Biochemist: The target is a GyrI-like domain-containing protein from the Terrabacteria group, possibly just one domain of it: MKAEFQISDPVRVHLKDTPVMFMRASADSSEAIQQAWARFEAAVGLKGRRFFGSFDNSSREYRVCTELKEADDPRSLGCEAGTLPGGAYLRARLQGEPPAVYDQIPAAVGELLKRSVSDESRPTIEFYRSRNVIDVLLPIS

The starting binder is a 114-residue nanobody: QVQLVETGGGLVQPGGSLRLSCTASGFSFFYLITTWYRQAPGKQRELVAVIKGRSLETNYTDSVRGRFTISRDNTKNMVYLQMNSLKPEDTAVYYCNVKELDSWGQGTQVTVSS

Modelled complex:
Amino acid sequence: MKAEFQISDPVRVHLKDTPVMFMRASADSSEAIQQAWARFEAAVGLKGRRFFGSFDNSSREYRVCTELKEADDPRSLGCEAGTLPGGAYLRARLQGEPPAVYDQIPAAVGELLKRSVSDESRPTIEFYRSRNVIDVLLPIS
Amino acid sequence: QVQLVETGGGLVQPGGSLRLSCTASGFSFFYLITTWYRQAPGKQRELVAVIKGRSLETNYTDSVRGRFTISRDNTKNMVYLQMNSLKPEDTAVYYCNVKELDSWGQGTQVTVSS
Repeated sequence: MKAEFQISDPVRVHLKDTPVMFMRASADSSEAIQQAWARFEAAVGLKGRRFFGSFDNSSREYRVCTELKEADDPRSLGCEAGTLPGGAYLRARLQGEPPAVYDQIPAAVGELLKRSVSDESRPTIEFYRSRNVIDVLLPIS
Repeated sequence: QVQLVETGGGLVQPGGSLRLSCTASGFSFFYLITTWYRQAPGKQRELVAVIKGRSLETNYTDSVRGRFTISRDNTKNMVYLQMNSLKPEDTAVYYCNVKELDSWGQGTQVTVSS
């Protein structure tokens, strides 16, 4: 089957506050972000988890996150506890084969920014729904 | 409103160096692809260097490879073009561009002349 890259038209969605545990990228580079994901996935495990990347537009910090489950103890895993803020977001859905699909995140953010100004008080979110599907979420007022 | 502003151009002798800066307002470079282009009088605009968003991968047109370096500082929200070993054929107006927004600055003049 031929792998196709697709970006959906942006859709306004409303998210709930999502409790997460997270780690920070140690530096603003592709290597640091990859290392943060590798360490995080090793610490929390992949099974039964939803993963998010977040970029805080004011502090310029990148975080790797997973939804906090009742049984989780973030400190014992080397993680911090926090919240992905809810509210209104504009969503673009990327579909395609990794790792090539990751190269399309800029295009998705571009489409979102053509439609709305970002709410700088909340992060841009990458929601890794499945191996082949990423929701890119721009916070909006 | 998104805006890009280029600075750092000037007059320099062959073999010299300049560093161009691109500053952005209204958005962050973090996710977006930034490209330096140049246009000499009477010629078409040509790509010089590109830096990808999150990946920070770079690429260059052959005529500048090894002499020019594109880089990004996300904490300052700036993109740079370090130009070394400048030649008269590098004389042009240099433009910073963000591909996904089709956003351009007004350009900065680089003149390499003895």

Numbering each chain sequentially, where do they meet?

Structural biologist: Every structure and binding outcome here comes from computation rather than experiment. The site spans target helices, strands and loops. In CDR1, binder Phe30 lies against target Ile33, Phe55 and Tyr62, while binder Tyr31 meets target Phe55, Ile105, Val109 and Thr124 and hydrogen-bonds to Glu126. In CDR2, Arg54 forms a salt bridge with that glutamate and hydrogen-bonds to target Tyr62 and Tyr128. CDR3 touches target Pro106 and Gly110.

Biochemist: Is S55G a gain or a loss for binding?

Structural biologist: A predicted gain, so this variant becomes the template. In CDR2, Ser55 grazes target Ser30; glycine also brushes Asp28 and Ser29, and binder Arg54 gains target Ile105. Glycine's flexibility may help the loop settle.

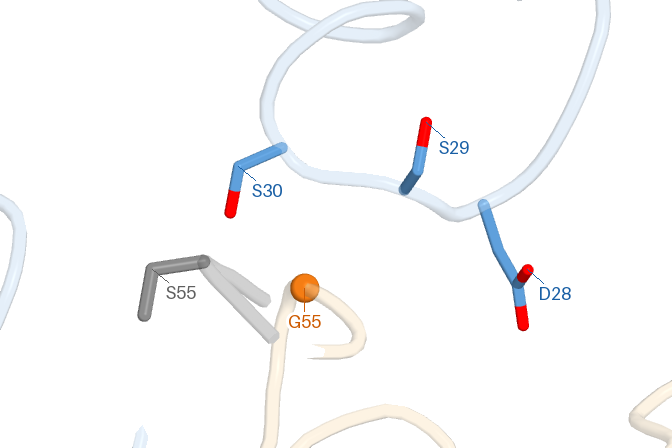
S55G beside target Asp28, Ser29 and Ser30, with the old side chain gray, the new residue orange and the target blue. Only one of the repeated predictions is pictured each time, with dashes for its possible hydrogen bonds; some don't hold up in repeat predictions, and the text doesn't count them.

Biochemist: Would F30W with Y31W bind better or worse than the template?

Structural biologist: Far worse, by prediction. Both original rings fit against the target, but this variant has no reliable placement. Two tryptophans may simply be too bulky.

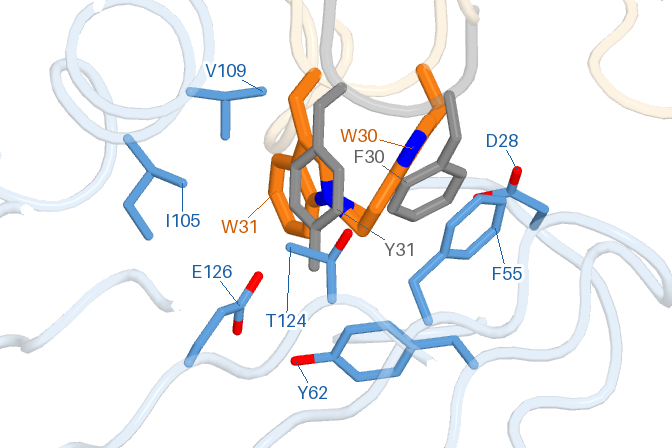
F30W and Y31W near target Phe55, Tyr62, Ile105 and Glu126.

Biochemist: Briefly, what is the effect of S28I with R54Y?

Structural biologist: Strongly negative in the model, with no trustworthy pose. Binder Ser28, in CDR1, only skims target Phe55 and Asn57, whereas Arg54 supplies a salt bridge that tyrosine cannot. I suspect the lost charge, though neither substitution is isolated.

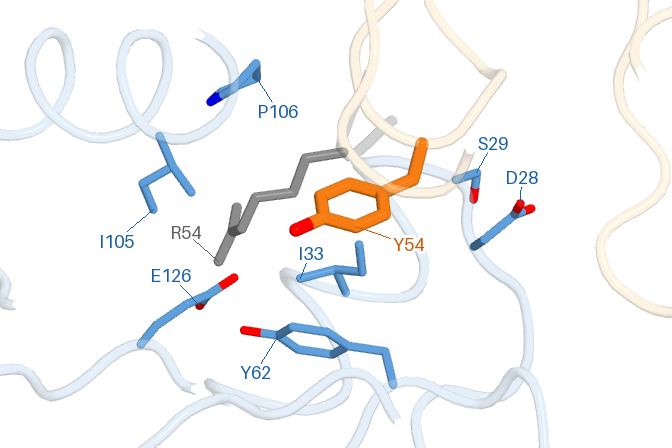
R54Y laid onto the template's pose, near target Tyr62, Ile105 and Glu126.

Biochemist: Estimate whether Y31A with R54G improves, impairs or maintains binding.

Structural biologist: It is expected to impair it severely, and no convincing complex emerges. Both side chains that bond to target Glu126 disappear, probably leaving its nonpolar surroundings unfilled too.

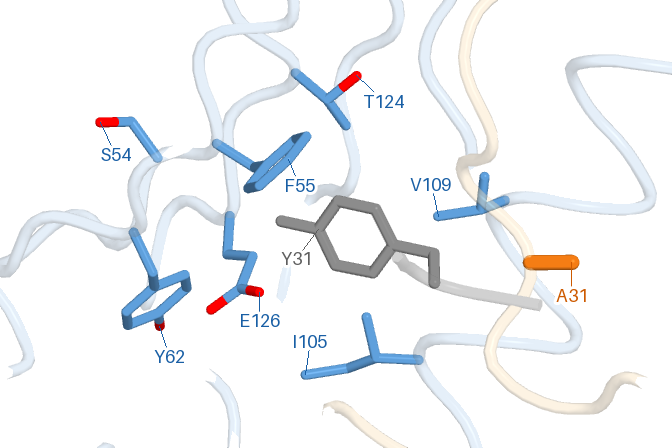
Y31A laid onto the template's pose, near target Phe55, Val109 and Glu126.

Biochemist: Is S28P a gain or a loss?

Structural biologist: A computed loss. Proline reaches target Leu113, binder Ile33 meets target Pro106, and binder Gly55 makes backbone hydrogen bonds with target Asp28 and Ser30. However, binder Phe30 leaves target Ile33, which may offset those additions.

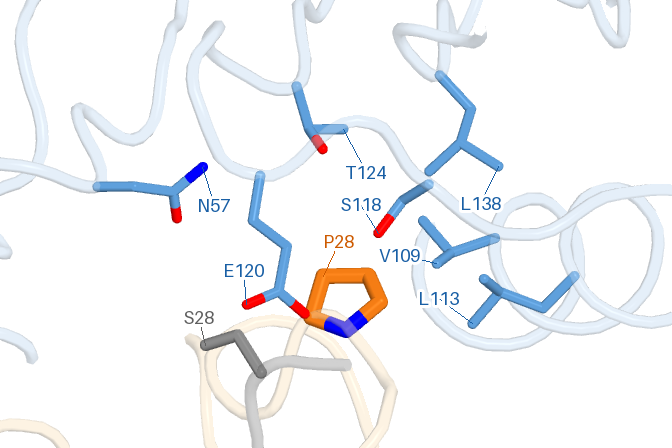
S28P near target Asn57, Leu113 and Leu138.

Biochemist: Would S28Y with F30V bind better or worse?

Structural biologist: Much worse, the prediction says, and its position is unresolved. Valine probably cannot cover target Phe55 and Tyr62 as phenylalanine does, although the new tyrosine could also crowd the interface.

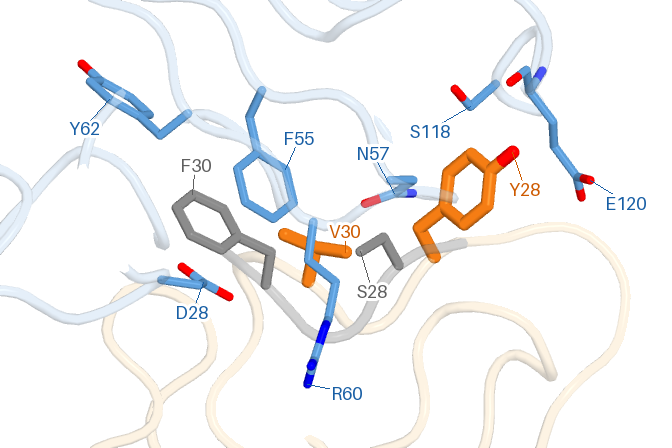
S28Y and F30V near target Phe55, Asn57 and Tyr62.

Biochemist: What is the effect of S28M with L56Y?

Structural biologist: Negative, as modelled. Methionine turns serine's light touch into packing against target Phe55, Asn57 and Arg60. Tyrosine keeps leucine's partners, target Asp28 and Ser29, and framework Asn74 shifts its packing from target Asp28 to Phe55. These contacts don't explain the decline.

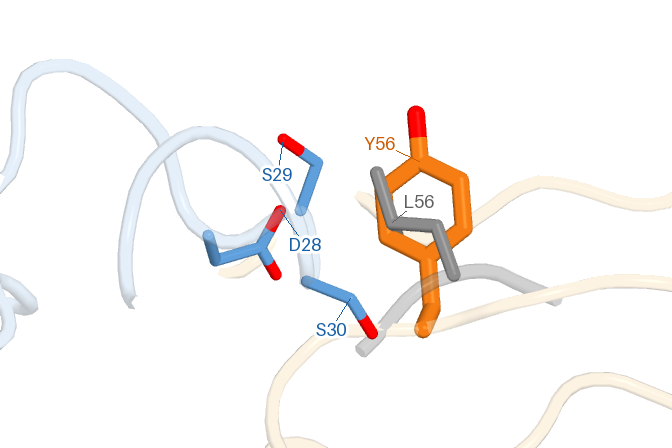
L56Y beside target Asp28, Ser29 and Ser30.

Biochemist: Does Y31N with L56Y improve, impair or maintain binding?

Structural biologist: It greatly impairs predicted binding, leaving no dependable pose. Asparagine lacks the ring and reach of binder Tyr31. Since the previous variant still docks with Tyr56, Y31N is the likelier cause.

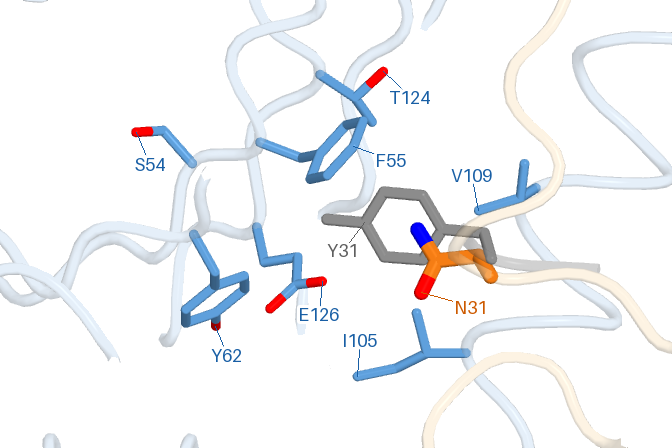
Y31N near target Phe55, Ile105, Thr124 and Glu126.

Biochemist: And Y31K alone, gain or loss?

Structural biologist: A large predicted loss, again without a credible placement. Lysine could in principle pair with target Glu126, but charge apparently cannot replace tyrosine's combination of ring packing and hydrogen bonding.

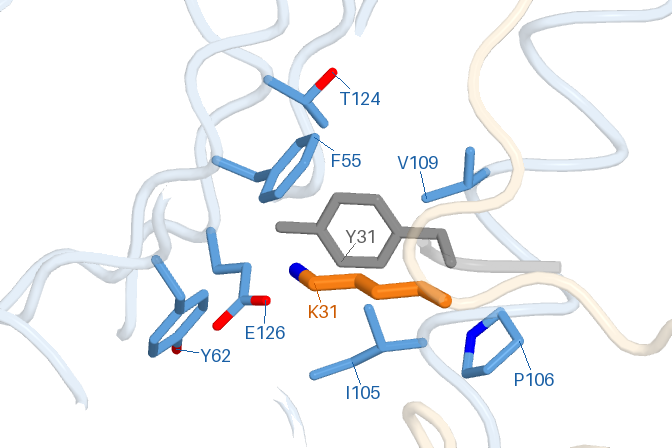
Y31K laid onto the template's pose, near target Ile105, Val109 and Glu126.

Biochemist: Would S28P with I33T bind better or worse?

Structural biologist: Far better in the model, and both substitutions enter the template. Pro28 rests on target Phe55, which serine only grazes. Binder Phe27 gains target Val109, Ser118 and Leu138, while binder Leu32 loses Val109. Thr33 merely brushes target Pro106, where isoleucine has no steady contact. Since S28P alone fares worse, threonine makes the difference in this pairing, perhaps by letting CDR1 rearrange.

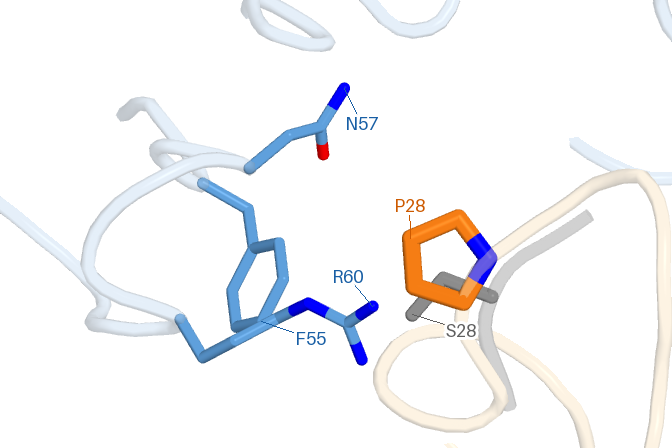
S28P beside target Phe55, Asn57 and Arg60.

Biochemist: What is the effect of L32V with L56A?

Structural biologist: Negative, by computation. Binder residue 32 skims target Leu113 either way, while Ala56 keeps target Asp28 but loses Ser29. Binder Phe27 gives up its recent gains. The lost packing may outweigh new backbone bonds from binder Gly55 and a salt bridge between binder Arg72 and target Asp28.

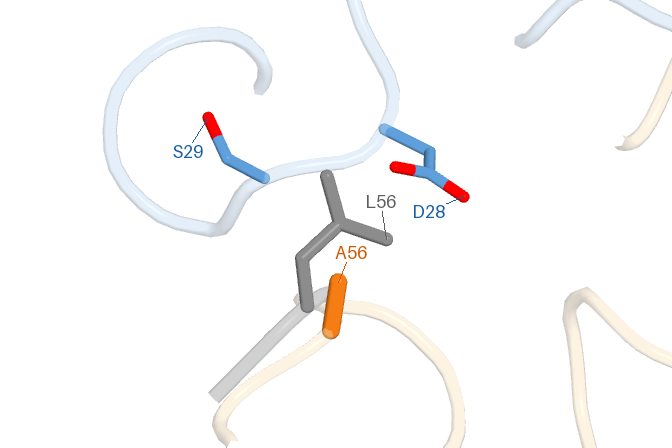
L56A beside target Asp28 and Ser29.

Biochemist: Estimate what F27E does to binding.

Structural biologist: It is expected to impair it. Phenylalanine lies against target Val109, Leu113, Ser118 and Leu138. Glutamate keeps Leu113 and hydrogen-bonds to Ser118 but loses the other two, suggesting that a charge suits this largely hydrophobic patch poorly.

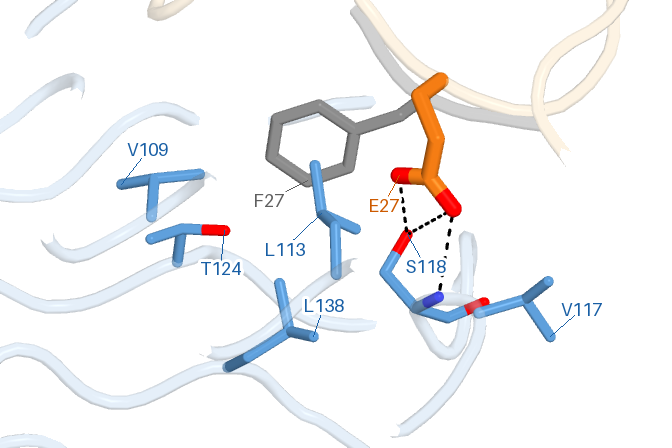
F27E near target Val109, Leu113, Ser118 and Leu138.

Biochemist: Is K99N a gain or a loss?

Structural biologist: Seemingly neither; the prediction is a wash, so the template keeps lysine. Neither side chain at this CDR3 position touches the target consistently.

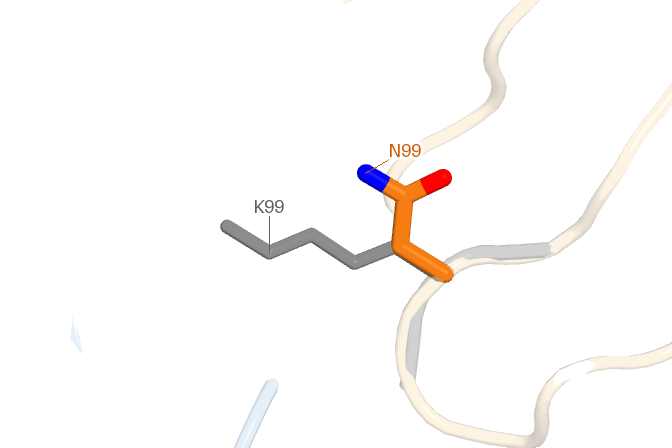
K99N, with no target residue close enough to draw.

Biochemist: Would F30I with E100Y bind better or worse?

Structural biologist: Far worse, as computed. Isoleucine keeps target Phe55 and adds Asp28, but loses target Ile33 and Tyr62. Tyrosine retains glutamate's contact with target Pro106 and adds Ala107. Binder Tyr31 also stops packing against target Glu126. A disturbed interface centre seems plausible, but either substitution could contribute.

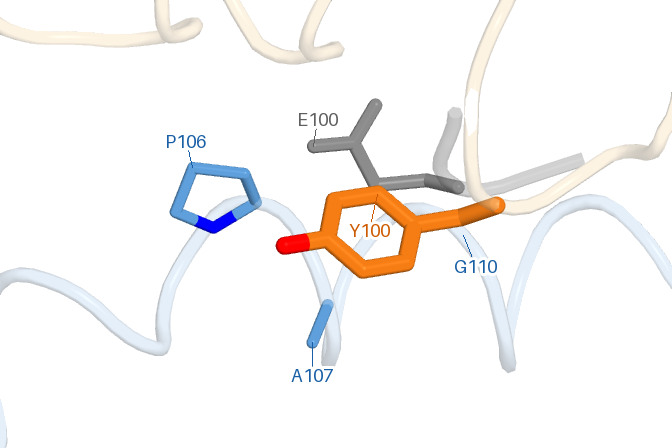
E100Y near target Pro106, Ala107 and Gly110.

Biochemist: What is the effect of T34M with L101I?

Structural biologist: Positive in the prediction, making this the template. Binder residue 34 has no stable contact before or after, and isoleucine, like leucine, meets target Gly110 and Leu113. Binder Pro28 gains target Leu113 and Leu138, and binder Leu32 regains target Val109, as binder Phe27 releases target Val109, Ser118 and Leu138. The benefit may come from this repacking, and neither substitution can be credited alone.

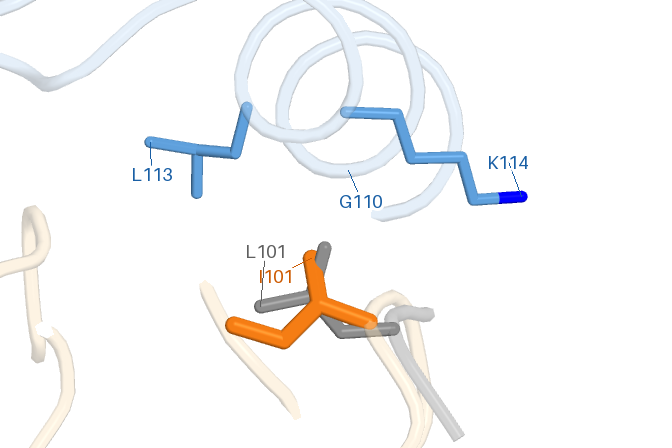
L101I beside target Gly110, Leu113 and Lys114.

Biochemist: Does F30Y improve, impair or maintain binding?

Structural biologist: It impairs modelled binding. Both rings contact target Asp28, Phe55 and Tyr62. Binder Ile101 loses target Gly110, although binder Lys52 gains a salt bridge to target Asp103. The contacts give no clear reason; the added hydroxyl may be costly to bury.

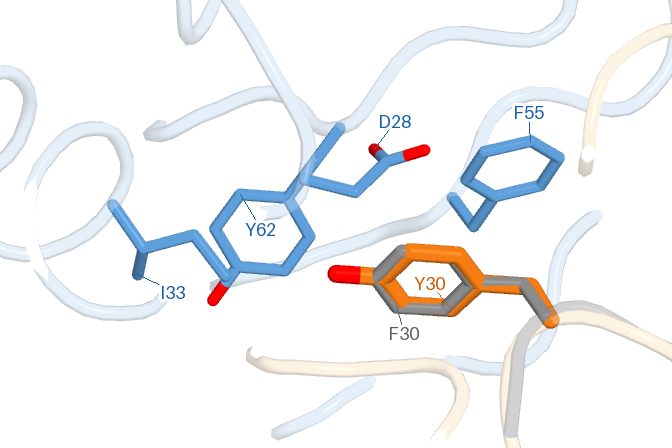
F30Y near target Asp28, Ile33, Phe55 and Tyr62.

Biochemist: Which design is best overall?

Structural biologist: The one carrying S28P, I33T, T34M, S55G and L101I, predicted to bind far better than the start, with a confidently modelled interface: QVQLVETGGGLVQPGGSLRLSCTASGFPFFYLTMTWYRQAPGKQRELVAVIKGRGLETNYTDSVRGRFTISRDNTKNMVYLQMNSLKPEDTAVYYCNVKEIDSWGQGTQVTVSS

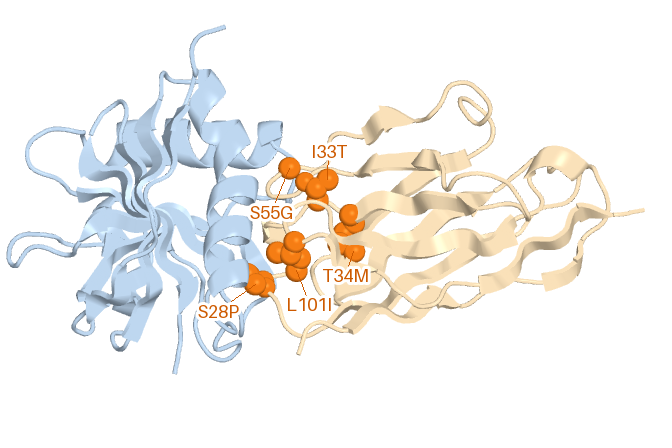
The final complex, with the target pale blue, the binder pale orange and the substituted side chains as orange spheres.

Biochemist: So what does this target want from a binder?

Structural biologist: The predictions favor binder Tyr31 and Arg54 both bonding to target Glu126, with binder Phe30 against target Phe55 and Tyr62. They favor nonpolar side chains at binder positions 27, 28, 32 and 101 around target Leu113, with Pro28 accompanied by Thr33, and binder Gly55 and Leu56 beside the target's Asp28 loop. They argue against replacing the three central residues, even adding a hydroxyl to Phe30, against glutamate at 27, and against shrinking Leu32 and Leu56 together. Extra hydrogen bonds or salt bridges do not reliably make up for lost packing.